The site to be bound on this halobacterial PadR-family transcriptional regulator is chemically mixed. Glutamines, serines and acidic side chains lie among small hydrophobic patches, so an antibody Fv must cover the nonpolar surface while replacing the hydrogen bonds that polar groups make with water. All structures and outcomes here are computed predictions, untested by experiment.

Target sequence: MSEVFFNLTGFQRDLLYVIADLQQPSGQSVKDAYEISSNAEISDARLYPNLDTLVDEGLLEKGNLDRRTNFYSITERGVEALGTRRTWEDKLLQTEEDQNSIPVSNRS

Starting Fv: VH: QVQLQQWGAGLLKPSETLSLTCAVYGGSLSNSLLSWIRQPPGKGLEWIGEIRSSGIINYNPSLKSRVTMSVDTSKNQFSLKVSSVTAADTAVYFCARQVIGEEYSIVWGKGTTVTVSS VL: QSVLTQPPSASGTPGQRVSISCSGSSSNIERTEVWWYQQLPGTAPKLLIFINSYRPSGVPDRFSGSKSGTSASLAISGLRSEDEADYYCAAREVGLGAWVFGTGTKVTVL

The two are predicted to dock like this:
Amino acid sequence: MSEVFFNLTGFQRDLLYVIADLQQPSGQSVKDAYEISSNAEISDARLYPNLDTLVDEGLLEKGNLDRRTNFYSITERGVEALGTRRTWEDKLLQTEEDQNSIPVSNRS
Amino acid sequence: QVQLQQWGAGLLKPSETLSLTCAVYGGSLSNSLLSWIRQPPGKGLEWIGEIRSSGIINYNPSLKSRVTMSVDTSKNQFSLKVSSVTAADTAVYFCARQVIGEEYSIVWGKGTTVTVSS
Amino acid sequence: QSVLTQPPSASGTPGQRVSISCSGSSSNIERTEVWWYQQLPGTAPKLLIFINSYRPSGVPDRFSGSKSGTSASLAISGLRSEDEADYYCAAREVGLGAWVFGTGTKVTVL
Repeated sequence: MSEVFFNLTGFQRDLLYVIADLQQPSGQSVKDAYEISSNAEISDARLYPNLDTLVDEGLLEKGNLDRRTNFYSITERGVEALGTRRTWEDKLLQTEEDQNSIPVSNRS
Repeated sequence: QVQLQQWGAGLLKPSETLSLTCAVYGGSLSNSLLSWIRQPPGKGLEWIGEIRSSGIINYNPSLKSRVTMSVDTSKNQFSLKVSSVTAADTAVYFCARQVIGEEYSIVWGKGTTVTVSS
Repeated sequence: QSVLTQPPSASGTPGQRVSISCSGSSSNIERTEVWWYQQLPGTAPKLLIFINSYRPSGVPDRFSGSKSGTSASLAISGLRSEDEADYYCAAREVGLGAWVFGTGTKVTVL
């Protein structure tokens, strides 16, 4: 069921994309990469509760490196959620003949 | 213990398509991140791309136009194709597998030497 | 395109400390994590360091990693003859979904 991906905030979806791009980032790297991509600063107080929500939803896995440092990986469920969202977006914005992409792509 | 066995044609002519296969033993492909990396003779490592067992793919931008990766979950295998090869594609090609969430537990194949004749 | 630059070689005598630099950019090393690989002659690479400074199980603690700004460093303390190998750094490039490897450093034990 795809209900979880429609219940995500735009920020939470952005975090999923950033983490998929980085593969296994620390929370600090998620923050740094998000700030470059969005051209905006975010606080730890906004970042970490949203990462925890994504972990609770089964879209991220969280690992501990030590008591202060965690790392995150997008789960297969998280990847499927992004794929479902991307397919839906492409259908609304493009012709059907353009819809062959998976959401993770080479971009520059 | 997970092990990778890789194979494919080792000698190609220019313009042919390189085709390599990697089989995973001792584990399923579920929850896996599957990669190809190459190393030209006497040179460094070059990442080619990665594919999740779900079919989601990332390619090296410099190779993207010529590279295709795929997964066959029924055979526990994943594959690499590189079209329109030239001498610059001569290298040892490695496959690798990571478990998502434990990507530091990466396992590599032993490598397949591919030579593109002049 | 981005490349991570390493010195082509480094050397030391047994027991010495050898450091290998890895220079990248604001779009990779500075904003992501650095991984280090050891490649013994004729073999596939082996992961030594992940996420800047952490060692997988089975990697001796004489291998250490660090990162500052756009650069990273691998240090080998108590150099041994079995450390003679090629060493590569690697990092993700933000926005490309791609790994970038370093140019490689051959370590020679004298």

Numbering runs sequentially along each chain, without an antibody numbering scheme. Each candidate is made from and compared with the reference, the best design so far.

We begin with light-chain Y54D in CDR-L2, where tyrosine rests against target Leu65 and hydrogen-bonds to target Asp66. The resulting binder is predicted to be far looser than the reference. No reliable complex emerges, but aspartate plausibly sacrifices the ring's packing while bringing like charges together.

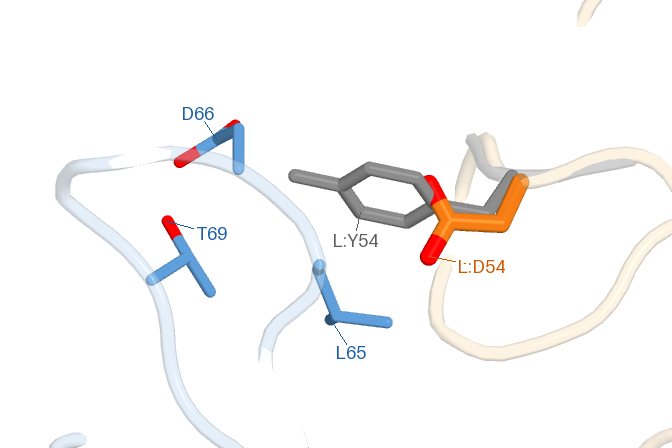
Light-chain Y54D is overlaid on the reference pose near target Leu65, Asp66 and Thr69, with the old side chain gray, the new one orange and target residues blue. Throughout, dashed lines are the polar contacts of just the one model drawn; the discussion ignores those that don't recur across predictions.

Light-chain R92M replaces a CDR-L3 arginine that hydrogen-bonds to the backbone of target Asp21 and lies against target Leu22 and Gln23. The complex is expected to be much looser than with the reference. Its geometry is uncertain; methionine can mimic arginine's aliphatic stem, so the missing guanidinium is the likely cause.

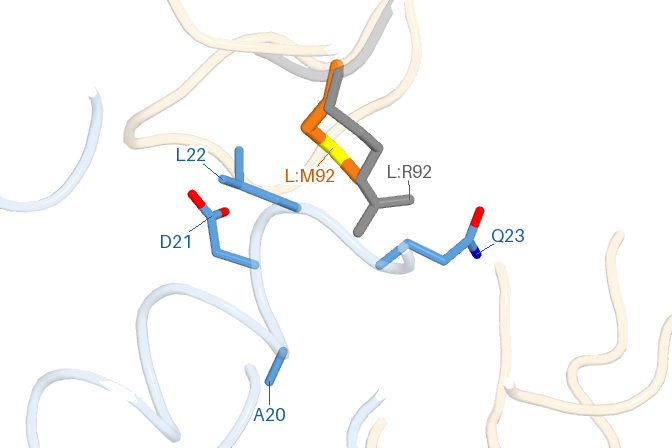
Light-chain R92M is overlaid on the reference pose beside target Asp21, Leu22 and Gln23.

Heavy-chain E103N alters a CDR-H3 glutamate that hydrogen-bonds to target Gln24 and Ser73. This candidate roughly matches the reference in predicted binding and is not kept. Asparagine makes no lasting target contact, suggesting that the glutamate's bonds bring little net benefit.

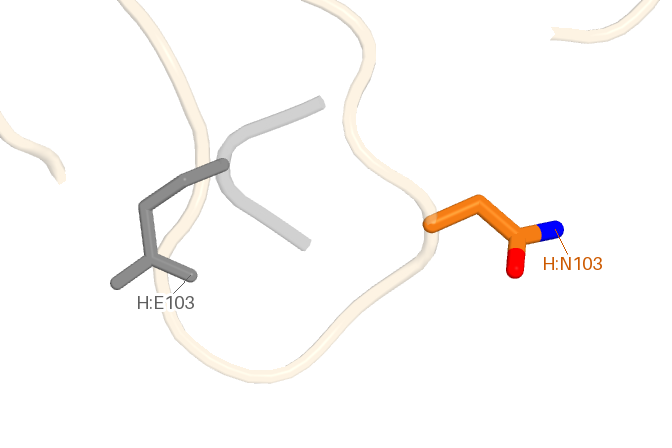
Heavy-chain E103N is shown with the earlier binder overlaid on the new pose.

Heavy-chain R52E reverses the charge of a CDR-H2 residue that leans on target Val79. The variant shows far poorer predicted binding. It cannot be placed with confidence, but it probably loses something particular to arginine, and may also repel nearby target Glu76.

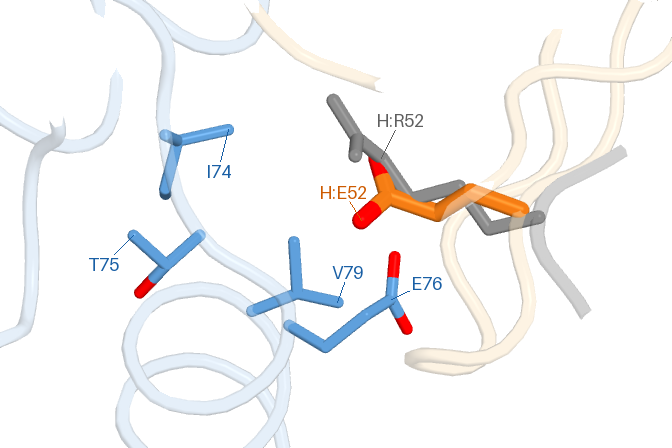
Heavy-chain R52E is overlaid on the reference pose near target Ile74, Glu76 and Val79.

Light-chain E33D shortens a CDR-L1 glutamate that touches target Pro25 and hydrogen-bonds to target Ser26 and Ser29, including the Ser26 backbone. The resulting binder is predicted to be far tighter and becomes the reference. Aspartate keeps those hydrogen bonds, although the glutamate's packing and some contacts elsewhere disappear. A shorter side chain probably presents the carboxylate with less strain or less flexibility to lose.

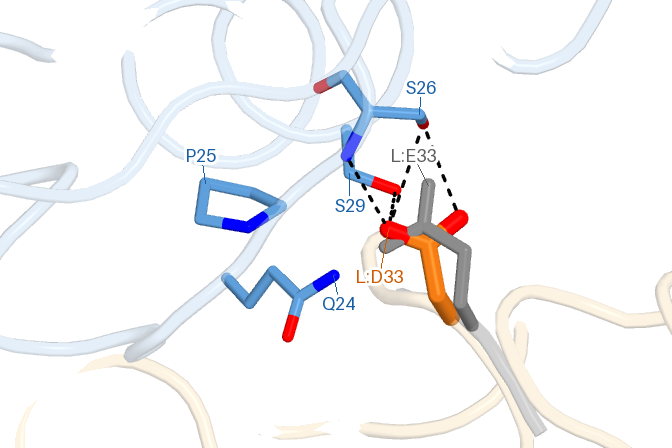
Light-chain E33D is shown with target Pro25, Ser26 and Ser29.

Light-chain D33S puts a hydroxyl in place of that carboxylate facing target Ser26 and Ser29. The modelled complex is much looser than with the reference. No dependable pose is obtained; serine presumably lacks the reach and charge to hold the network together.

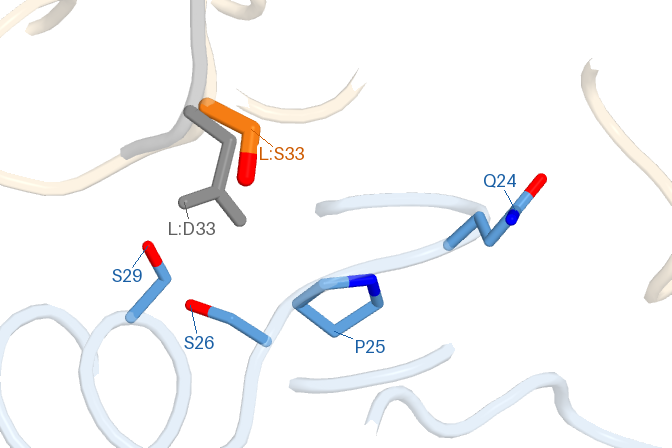
Light-chain D33S is overlaid on the reference pose beside target Ser26 and Ser29.

Heavy-chain R52K exchanges the arginine against target Val79 for another cation. This candidate is predicted to underperform the reference by a wide margin. Lysine still touches that valine, so the contacts do not explain the loss. Positive charge alone appears insufficient, which points to the shape or hydrogen bonding of the guanidinium.

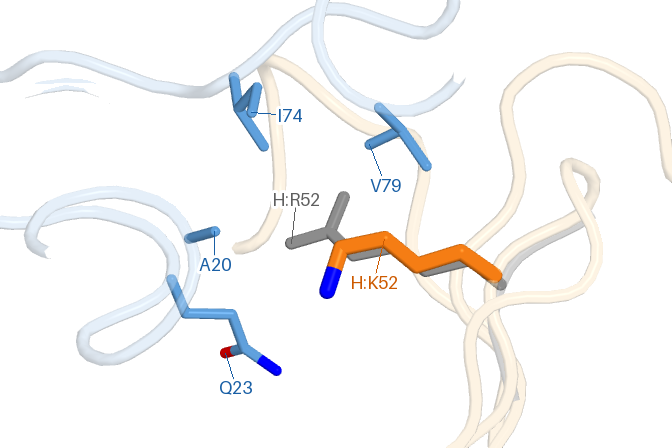
Heavy-chain R52K is shown with target Ala20, Gln23, Ile74 and Val79.

Light-chain V94I enlarges a CDR-L3 valine that sits against target Ala33. The variant shows essentially unchanged predicted binding and is set aside. Isoleucine also reaches target Ile36, but the added contact seems to be worth little.

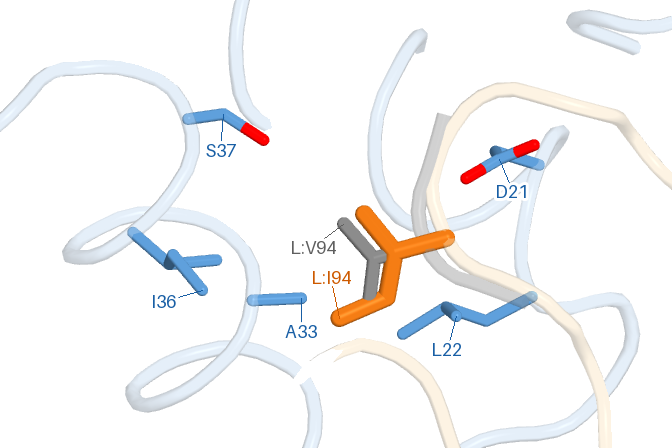
Light-chain V94I is shown with target Ala33, Ile36 and Ser37.

Light-chain E93D shortens a CDR-L3 glutamate that only grazes target Asp21. The resulting binder is predicted to be far looser than the reference. Aspartate has no persistent target contact, and the interface shifts elsewhere: heavy-chain Glu103 releases target Gln24 and Ser73, other CDR-H3 residues engage them, and light-chain Tyr54 loses a hydrogen bond to target Thr69. The effect may be indirect, perhaps through loop conformation.

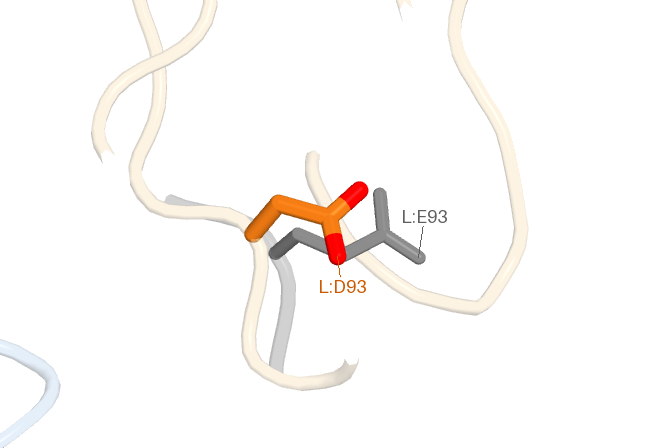
Light-chain E93D is shown with no target residue near enough to draw.

Heavy-chain E103P places proline in CDR-H3, where glutamate now touches target Gln24 and hydrogen-bonds to target Ser73. The complex is expected to be tighter, and this candidate becomes the reference. Proline nestles against target Gln24 and Phe71, while heavy-chain Gln98 gains a hydrogen bond to target Gln24. The ring may supply packing and loop rigidity that neither glutamate nor asparagine offers.

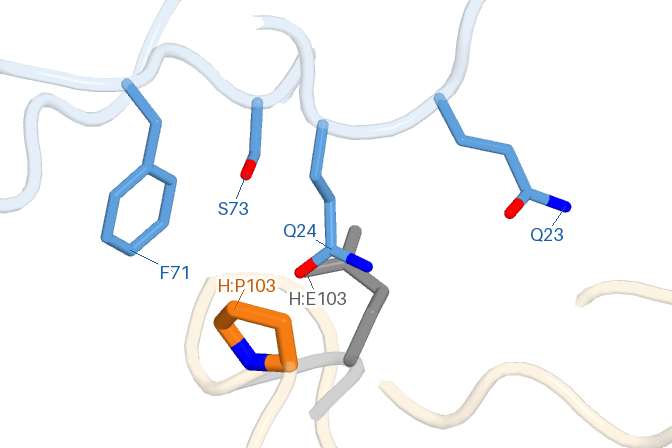
Heavy-chain E103P is shown with target Gln24, Phe71 and Ser73.

Heavy-chain E102Q neutralizes the neighboring glutamate, which only brushes target Gln24. This candidate is computed to bind about as well as the reference, which stays in place. Glutamine's contact is equally marginal, so charge here probably matters little.

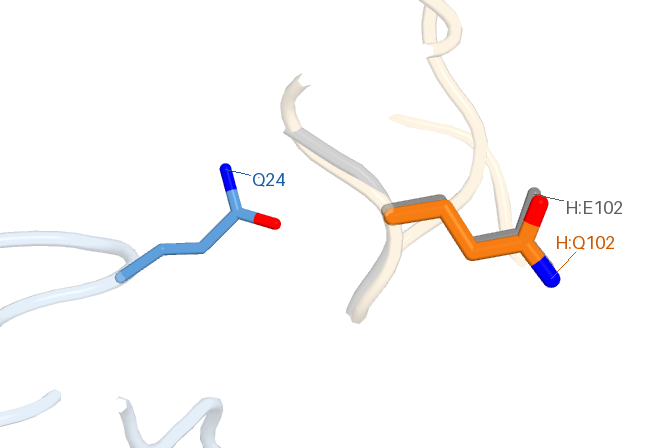
Heavy-chain E102Q is shown beside target Gln24.

Light-chain D33W substitutes an indole for the carboxylate bonded to target Ser26 and Ser29. The variant shows much poorer predicted binding. It has no trustworthy pose; tryptophan cannot accept the same hydrogen bonds and probably crowds the site.

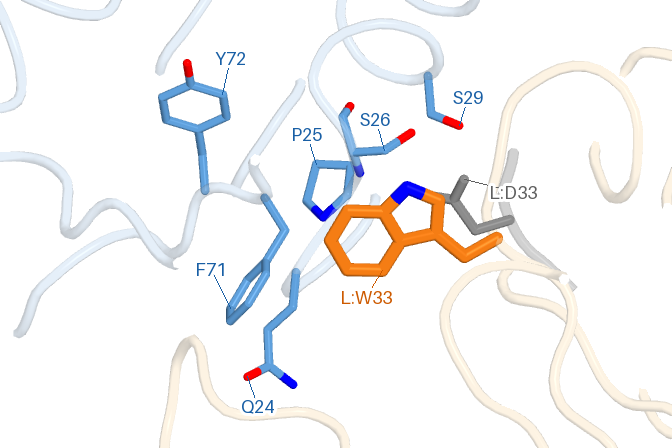
Light-chain D33W is overlaid on the reference pose near target Ser26, Ser29 and Phe71.

Light-chain R31Y replaces a CDR-L1 arginine lying across target Asp32 and Ile36. The resulting binder is predicted to be about as tight as the reference and is not carried forward. Tyrosine covers the same residues, suggesting that packing matters more here than charge.

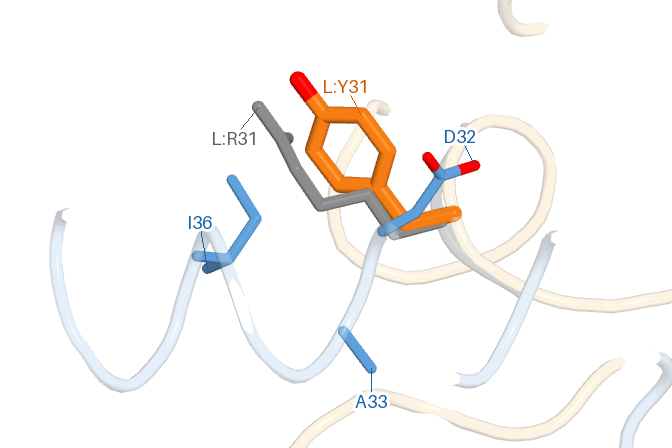
Light-chain R31Y is shown with target Asp32, Ala33 and Ile36.

Heavy-chain S54G removes a CDR-H2 side chain that hydrogen-bonds to target Glu76. The complex is expected to be about as stable as before, and serine is retained. Glycine makes only glancing contact. Heavy-chain Arg52 moves to target Ala20, giving up a salt bridge to target Glu76, a bond to the backbone of target Ile74 and contact with target Val79. Its new interactions may offset those losses.

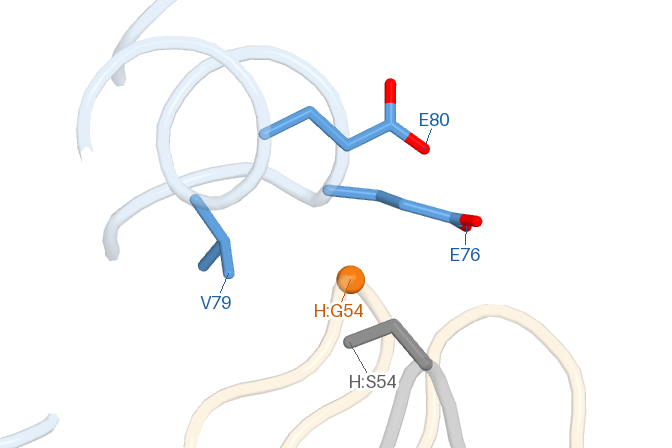
Heavy-chain S54G is shown with target Glu76, Val79 and Glu80.

Heavy-chain L33Y changes a CDR-H1 leucine that rests on target Gln23. This candidate outperforms the reference in predicted binding and takes its place. Tyrosine contacts the same glutamine, and heavy-chain Arg52 gains packing against target Ile74. The flat ring may cover the glutamine better or help position the arginine.

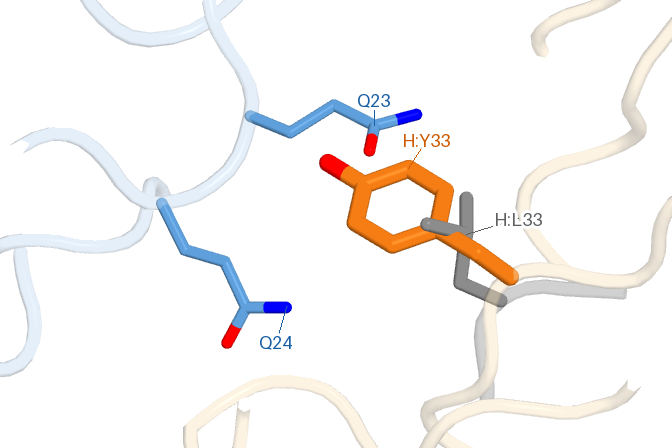
Heavy-chain L33Y is shown with target Gln23 and Gln24.

Heavy-chain I56L moves the branch point of a CDR-H2 side chain that contacts target Val79 and Ser105. The variant shows about the same predicted binding and is not adopted. Leucine only skims that valine, so close packing here seems dispensable.

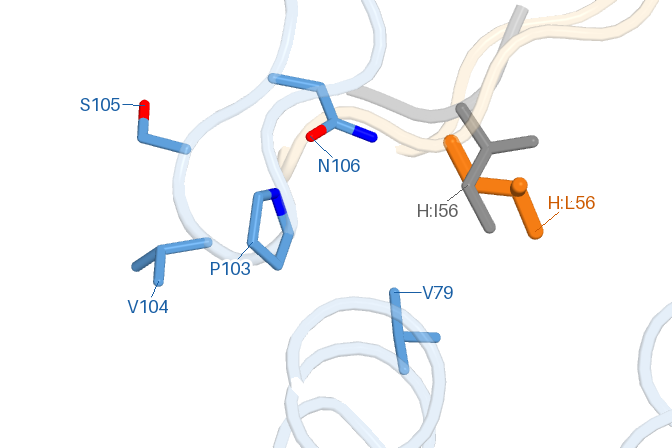
Heavy-chain I56L is shown with target Val79, Val104 and Ser105.

The best design overall carries light-chain E33D with heavy-chain E103P and L33Y, and is predicted to bind far better than the starting Fv.

Final Fv: VH: QVQLQQWGAGLLKPSETLSLTCAVYGGSLSNSYLSWIRQPPGKGLEWIGEIRSSGIINYNPSLKSRVTMSVDTSKNQFSLKVSSVTAADTAVYFCARQVIGEPYSIVWGKGTTVTVSS VL: QSVLTQPPSASGTPGQRVSISCSGSSSNIERTDVWWYQQLPGTAPKLLIFINSYRPSGVPDRFSGSKSGTSASLAISGLRSEDEADYYCAAREVGLGAWVFGTGTKVTVL

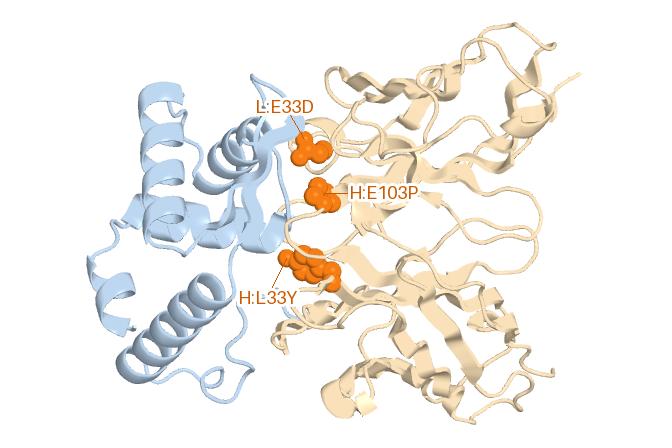
The whole final complex is shown with the target pale blue, the binder pale orange and the side chains that differ from the start as orange spheres.

For this target, the predictions favor a short carboxylate at light-chain position 33, facing target Ser26 and Ser29. They also favor light-chain Tyr54 against target Leu65 and Asp66, light-chain Arg92 at the backbone of target Asp21, and heavy-chain Arg52 beside target Ile74, Glu76 and Val79. Rings suit the target's adjacent glutamines, with heavy-chain Tyr33 on Gln23 and heavy-chain Pro103 on Gln24. Light-chain positions 31 and 94 and heavy-chain positions 54, 56 and 102 tolerate the mutations tried.

The predictions disfavor serine or tryptophan at light-chain position 33, aspartate in place of light-chain Tyr54, and loss of either of those arginines. Even conservative exchanges need care: heavy-chain R52K and light-chain E93D preserve charge, yet both are predicted to weaken binding greatly.